# Fitting a minibinder to a TPM domain protein

The target is a TPM domain-containing protein from Gammaproteobacteria, possibly just one domain of it. The starting site centers on its N-terminal helix, where hydrophobic side chains lie beside polar and positively charged ones.

Target sequence: MTVIKRIFTNLFSGWFQLRRSFPAPLLDEISQAIGTGEAQHIGEVRFAIEARLSIVDVLAGVTSRSRAEQVFAEQGVWDTEHNSGILIYLLLAEHRVEIVADRGISRYVEQEQWDAICSRMCKHFAQGLWRQGSLEAINQVHGLLRPYLANLQVSNPNELPDQPIIL

Starting binder, 84 residues with four helices: SRLGRLLRRLFRIAGQIAALLDEIGWEVLEEAYPADDDGDEDELFRRMAGRVENPRQRRRLRRLLRRFKRTAEQILREIARLAA

The predicted pose of the binder on its target:
């Protein structure tokens, strides 16, 4: 996307799209899907939805990836005992999805596997399938975590909240 | 500052575009975005204008979008000048 298209897109798209595409009942379903799957592994999954970037960030060359890494840091996704936090980040205005995994996860799962999940999410979102794309992606994230993180047997419901972050 | 004046102009043009979309219907914008994200702003703007049936409104939209792009280009040049 060109910088000029990014400026226009982030000025005119995003906020109404957030309200329409992620109503409160869907946010509840996302929270429940995160919590249910976390019972089977020690990973801490967070889901963040950002309507749009600020124009200052667009002009500074902030990418969806660099923004996701910033959100990971700012929202404390790193704050887990086993470095087992993972962020699913959605930039609605630009139709971008990013997955940022902490060190306790990335030693077992390659970034290409997360990027494949992001690609499938984007395909669903392009068809307007916000619910299906979100819930399937969460399930796929849990599926990638189970083989490597289930054996630690650490139940910690207090490490990170399950509720989606709205930005 | 020059950058400040250009940003104020950009937001003023954006406000004029928003007001015109209130008249025409915001679906002109929303439906122009379903395409895959491989086009530039010229393609987006062409799709938007192509959805406007009224010739006067279509001409006004094209004019505002052109001024938006020109102002955005001036902002980018000014940022590059200040960084040099």
């Amino acid at each position: 996307m060109t910088v000029i298209k990014r400026i226009f897109t982030n000025l005119f798209s995003g906020w109404f799209q957030l309200r329409r595409s992620f109503p409160a009942p869907l946010l509840d379903e996302i929270s429940q899907a995160i919590g249910t799957g976390e019972a089977q592994h020690i990973g801490e999954v967070r889901f963040a939805i950002e309507a749009r970037l600020s124009i200052v960030d667009v002009l500074a060359g902030v990418t969806s990836r660099s923004r996701a890494e910033q959100v990971f840091a700012e929202q404390g996704v790193w704050d887990t005992e086993h470095n087992s936090g993972i962020l699913i980040y959605l930039l609605l205005a630009e139709h971008r999805v990013e997955i940022v995994a902490d060190r306790g996860i990335s030693r077992y799962v390659e970034q290409e596997q997360w990027d494949a999940i992001c690609s499938r999410m984007c395909k669903h979102f392009a068809q307007g399938l916000w619910r299906q794309g979100s819930l399937e992606a969460i399930n796929q994230v849990h599926g990638l975590l189970r083989p490597y993180l289930a054996n630690l047997q650490v139940s910690n419901p207090n490490e990170l909240p399950d509720q989606p972050i709205i930005l | 500052s020059r950058l400040g004046r250009l940003l104020r102009r950009l937001f003023r043009i954006a406000g004029q575009i928003a007001a015109l979309l209130d008249e025409i219907g915001w679906e002109v914008l929303e439906e122009a975005y379903p395409a895959d994200d491989d086009g530039d702003e010229d393609e987006l703007f062409r799709r938007m204008a192509g959805r406007v049936e009224n010739p006067r409104q279509r001409r006004r939209l094209r004019r505002l979008l052109r001024r938006f792009k020109r102002t955005a280009e001036q902002i980018l040049r000014e940022i590059a000048r200040l960084a040099a």

All structures and binding outcomes here are computed, not measured. Each trial is compared with the parent sequence, the best design so far, and its substitutions carry forward only where stated.

## Helix 4 and the surrounding contacts

Problem 1: Say whether D40->L + F68->S is predicted to hurt or help binding.

Solution: It hurts. F68, on binder helix 4, rests against target I7, F8 and L11, while serine makes no lasting contact. Uncovering this hydrophobic patch is the likely cost, since loop position 40 only grazes the target either way.

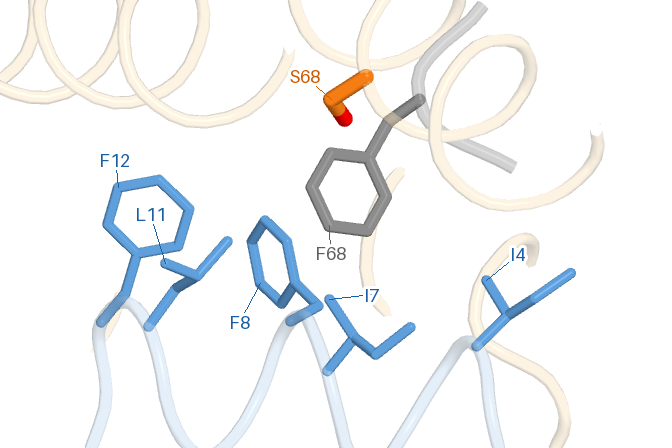
F68->S near target I4, I7, F8, L11 and F12, with the old side chain gray, the new orange and target residues blue. Dashes in these pictures mark polar contacts in a single prediction; the text counts only contacts that most of the models share.

Problem 2: Is predicted binding worse or better with F68->E + L76->F?

Solution: Worse. On binder helix 4, E68 still meets target F8 and L11 but loses I7, while F76 keeps target V3 but loses I4. Placing a charge among hydrophobic groups is probably costly, though either substitution could contribute.

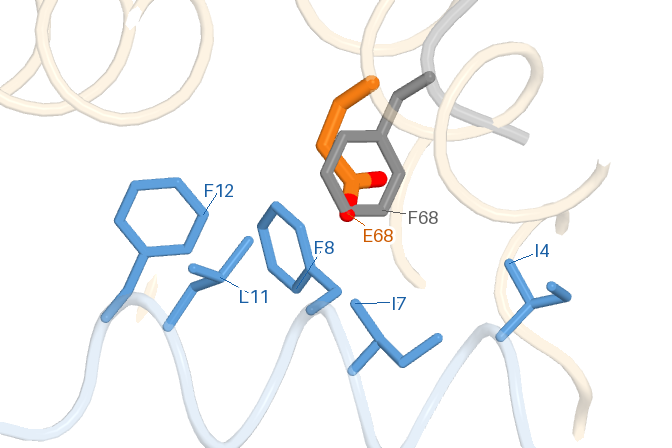
F68->E near target I4, I7, F8, L11 and F12.

Problem 3: If we introduce E30->W + I79->L, should we expect the binder to improve?

Solution: No, expect no meaningful change. Binder helix 2 gives up E30's salt bridge to target R20 for a tryptophan that only skims the surface, suggesting the bridge is dispensable. On helix 4, leucine preserves the contact with target L59.

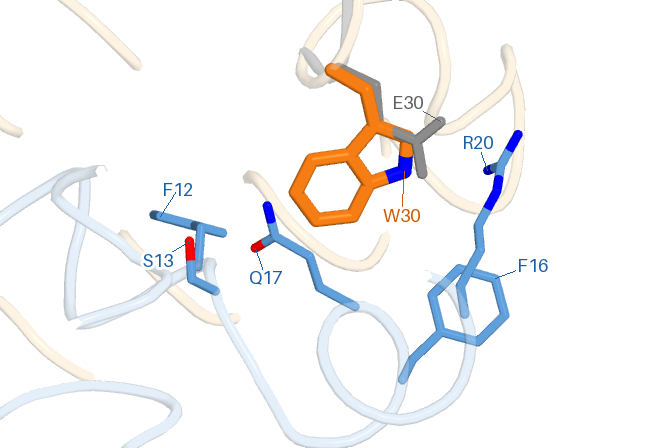
E30->W near target F12, S13, F16, Q17 and R20.

## Helix 1 and the central loop

Problem 4: Does A14->L + Y33->F hurt or help modelled binding?

Solution: It hurts. L14 on binder helix 1 reaches target L11 as well as F12, while binder F68 loses touch with L11. In the loop, F33 gains target H95 but, lacking a hydroxyl, drops the hydrogen bond to target T9. Crowding or the missing hydroxyl could be responsible.

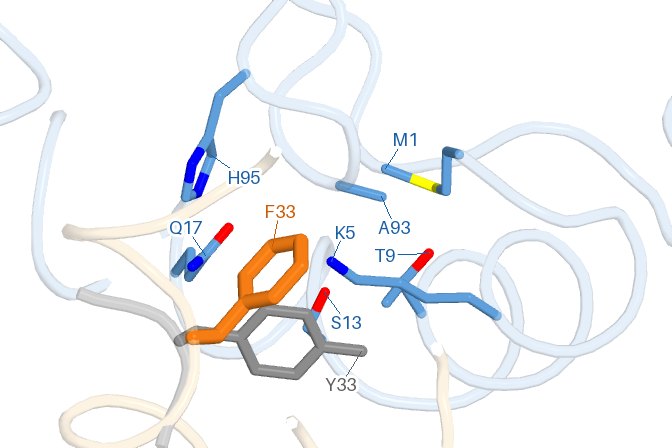
Y33->F amid target residues including T9, A93 and H95.

Problem 5: Is computed binding worse or better with F11->N + D37->E?

Solution: Worse. On binder helix 1, F11 leans on target L11, which the smaller, polar asparagine fails to hold. In the loop, glutamate keeps D37's charge but loses its salt bridge to target K5. Both losses may matter.

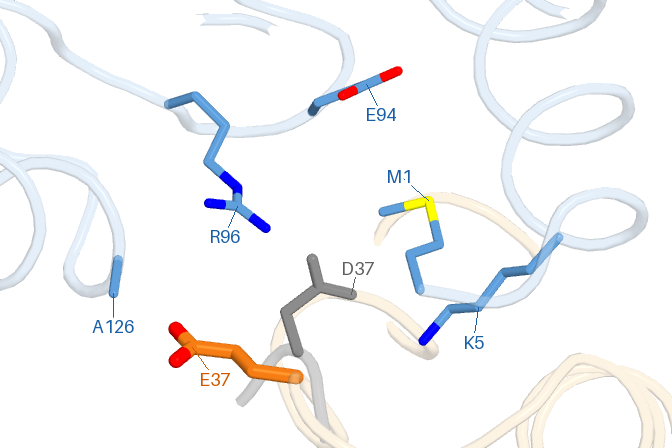
D37->E near target M1, K5, E94, R96 and A126.

Problem 6: Should we expect A18->R + L21->F to improve the binder?

Solution: Yes, improvement is expected. Both helix 1 positions have little contact in the parent sequence. Now R18 hydrogen-bonds to the backbone of target L11 and lies against F12, while F21 meets target F8 and F12. Fuller coverage of these aromatic rings plausibly helps. Both substitutions join the parent sequence.

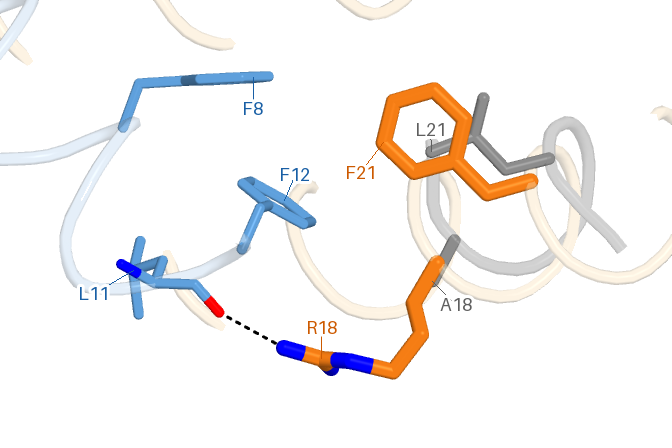
A18->R + L21->F near target F8, L11 and F12.

Problem 7: Say whether A35->W + M48->I should hurt or help predicted binding.

Solution: It helps greatly. Binder loop residue A35 touches only target A126. Tryptophan nestles among target L92, H95, R96, C122, F125, A126 and W130 and hydrogen-bonds to Q17, a setting suited to a broad ring with a polar NH.

Nearby, binder Y33 trades its hydrogen bond with target T9 for one with the A93 backbone, and the backbone of binder P34 bonds to target H95. Position 48 on helix 3 touches target F8 either way, so the loop probably explains the gain. Both substitutions carry forward.

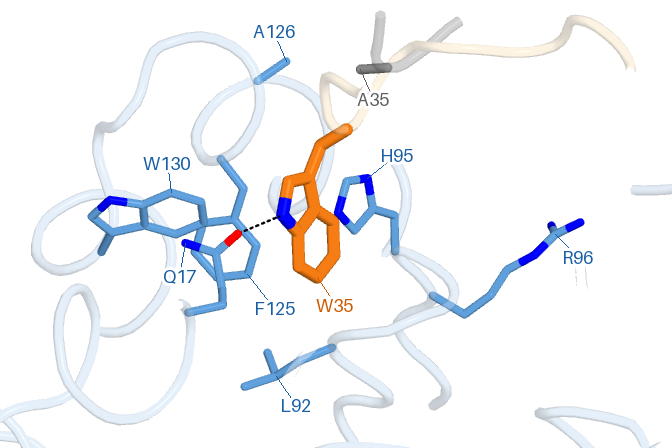
A35->W near target Q17, L92, H95, R96, F125, A126 and W130.

Problem 8: Is binding expected to be worse or better with A14->V + D38->Y?

Solution: Neither; it is about the same. Valine on binder helix 1 meets target F12 as alanine does, and loop position 38 goes from no stable contact to brushing target K5. Neither seems to add much useful surface.

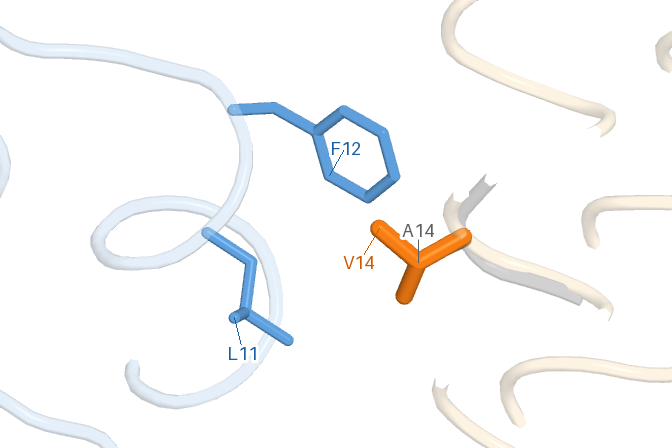
A14->V near target L11 and F12.

## Helix 3 and its neighbors

Problem 9: If we introduce A14->W + L44->G, should we expect improvement?

Solution: No, expect a decline. W14 adds packing and a hydrogen bond to the backbone at target L11, but binder F11 and R18 lose their own contact and bond there, as though displaced. Glycine removes L44's contacts with target K5 and F8 and may loosen binder helix 3.

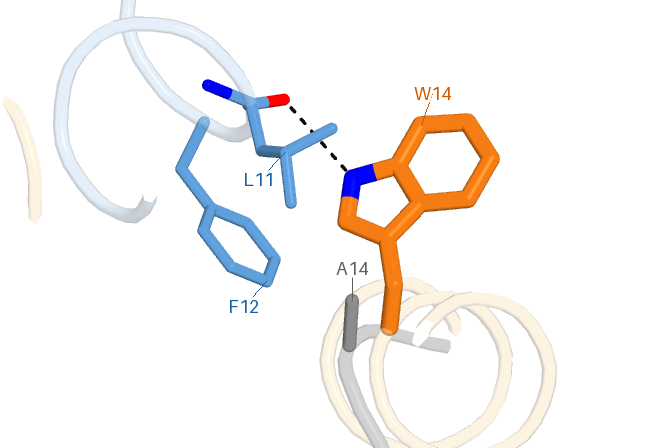
A14->W near target L11 and F12.

Problem 10: Does D40->P + F45->Q hurt or help predicted binding?

Solution: Neither. Loop position 40 stays at the fringe. On helix 3, glutamine only grazes target F8, which F45 lies against. Other binder residues, now including L29, cover F8 and may compensate.

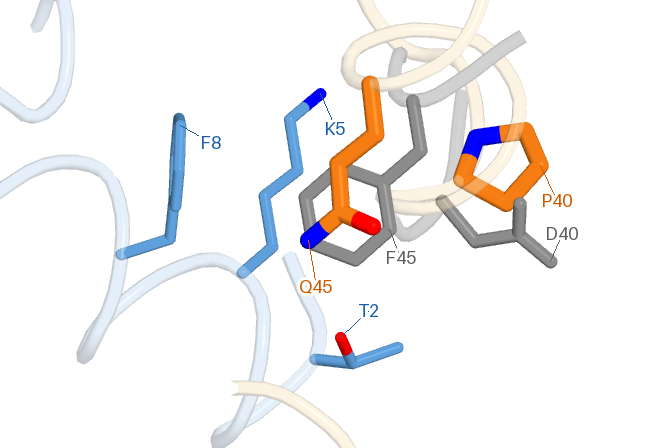
D40->P + F45->Q near target T2, K5 and F8.

## Across the loop and the helical face

Problem 11: Is modelled binding worse or better with W35->S + F68->W?

Solution: Far worse. Serine loses all of W35's contacts, and binder Y33 lets go of target A93 and H95. W68 still covers target I7, F8 and L11, exchanging F12 for I4. The emptied pocket is the likelier cause, though this trial does not isolate it.

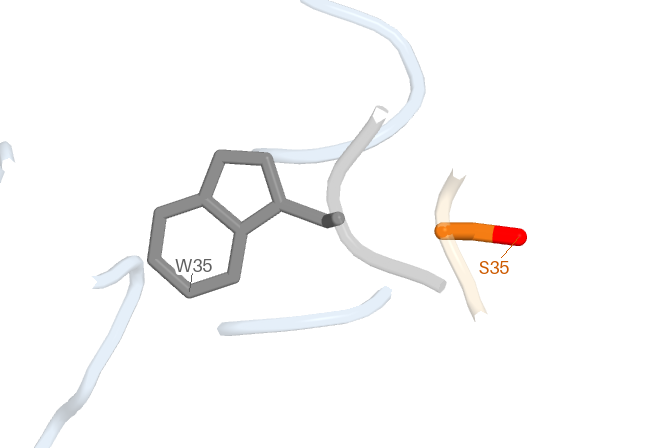
W35->S, with the old binder overlaid on the new pose and no target residue near enough to draw.

Problem 12: Should we expect a better binder from L29->K + L65->E?

Solution: No, expect little change. On binder helix 2, position 29 leaves target F12 and just brushes R20. On helix 4, position 65 leaves target F8. New contacts from binder E27 to target F16 and binder V28 to target F12 and S13 may offset these losses.

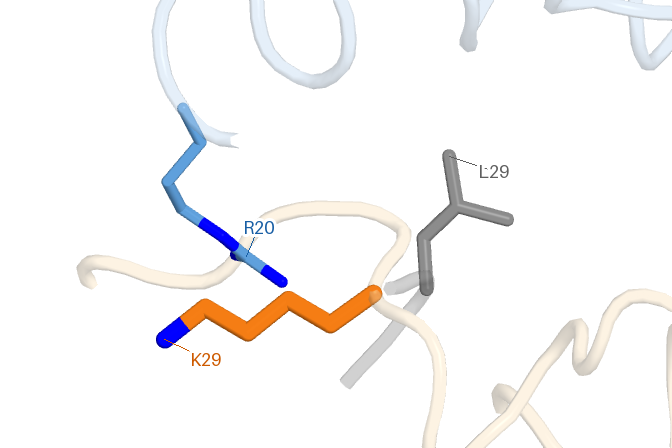
L29->K near target R20, with the old binder overlaid on the new pose.

Problem 13: Say whether F45->M + F68->L hurts or helps computed binding.

Solution: Neither. Methionine keeps the contact with target F8, and leucine keeps target F8, L11 and F12, though not I7. Hydrophobic side chains apparently suffice here without aromatic rings.

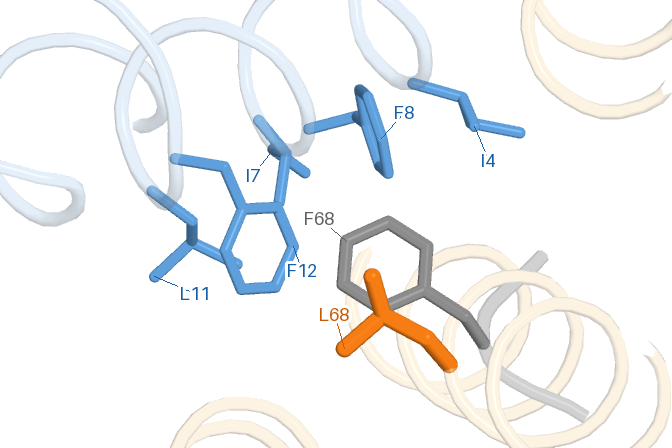
F68->L near target I4, I7, F8, L11 and F12.

Problem 14: Is predicted binding worse or better with R18->A + D22->N?

Solution: Neither. Alanine gives up R18's hydrogen bond to target L11 and most of its contact with F12, but also removes a positive charge near target R52, so the effects may cancel. Position 22, also on helix 1, has no lasting contact either way. This hints that binder F21 supplies much of the gain in trial 6.

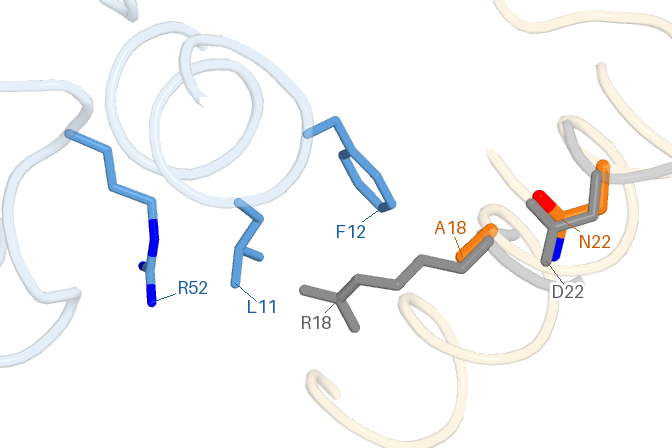
R18->A + D22->N near target L11, F12 and R52.

Problem 15: If we introduce W26->F + L44->E, should we expect the binder to improve?

Solution: No, expect a decline. On binder helix 2, the smaller ring loses W26's contacts with target F12 and F16. On helix 3, glutamate keeps target K5 but loses F8. Reduced hydrophobic coverage at either position could explain the result.

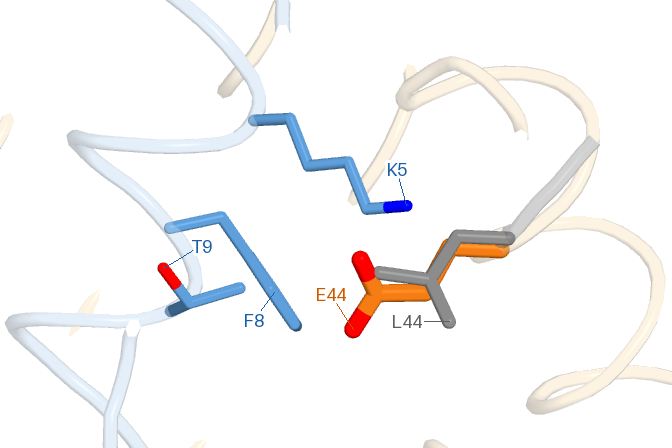
L44->E near target K5, F8 and T9.

## The whole interface

The best design comes from trial 7. It carries A18->R + L21->F + A35->W + M48->I and is predicted to bind far better than the start, with a confidently modelled interface.

Final sequence: SRLGRLLRRLFRIAGQIRALFDEIGWEVLEEAYPWDDDGDEDELFRRIAGRVENPRQRRRLRRLLRRFKRTAEQILREIARLAA

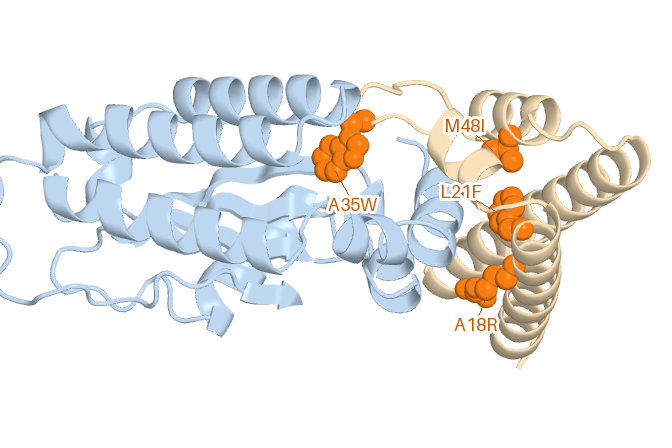
The final complex, with the target pale blue, the binder pale orange and side chains that differ from the start as orange spheres.

The predictions favor a binder that both covers the target's N-terminal helix and reaches the pocket around target H95, F125 and W130. For the pocket, they favor tryptophan at binder position 35, with Y33 alongside. For the surface around target F8, L11 and F12, they favor hydrophobic binder residues: F11, F21, W26, L44, and phenylalanine or leucine at 68. Binder D37 supplies a complementary charge for target K5.

Because substitutions come in pairs, these individual preferences are inferences. Binder positions 18, 29, 30, 45 and 65 appear tolerant. The predictions disfavor a small residue at 35, polar or charged residues at 11 and 68, glycine or glutamate at 44, and side chains larger than valine at 14.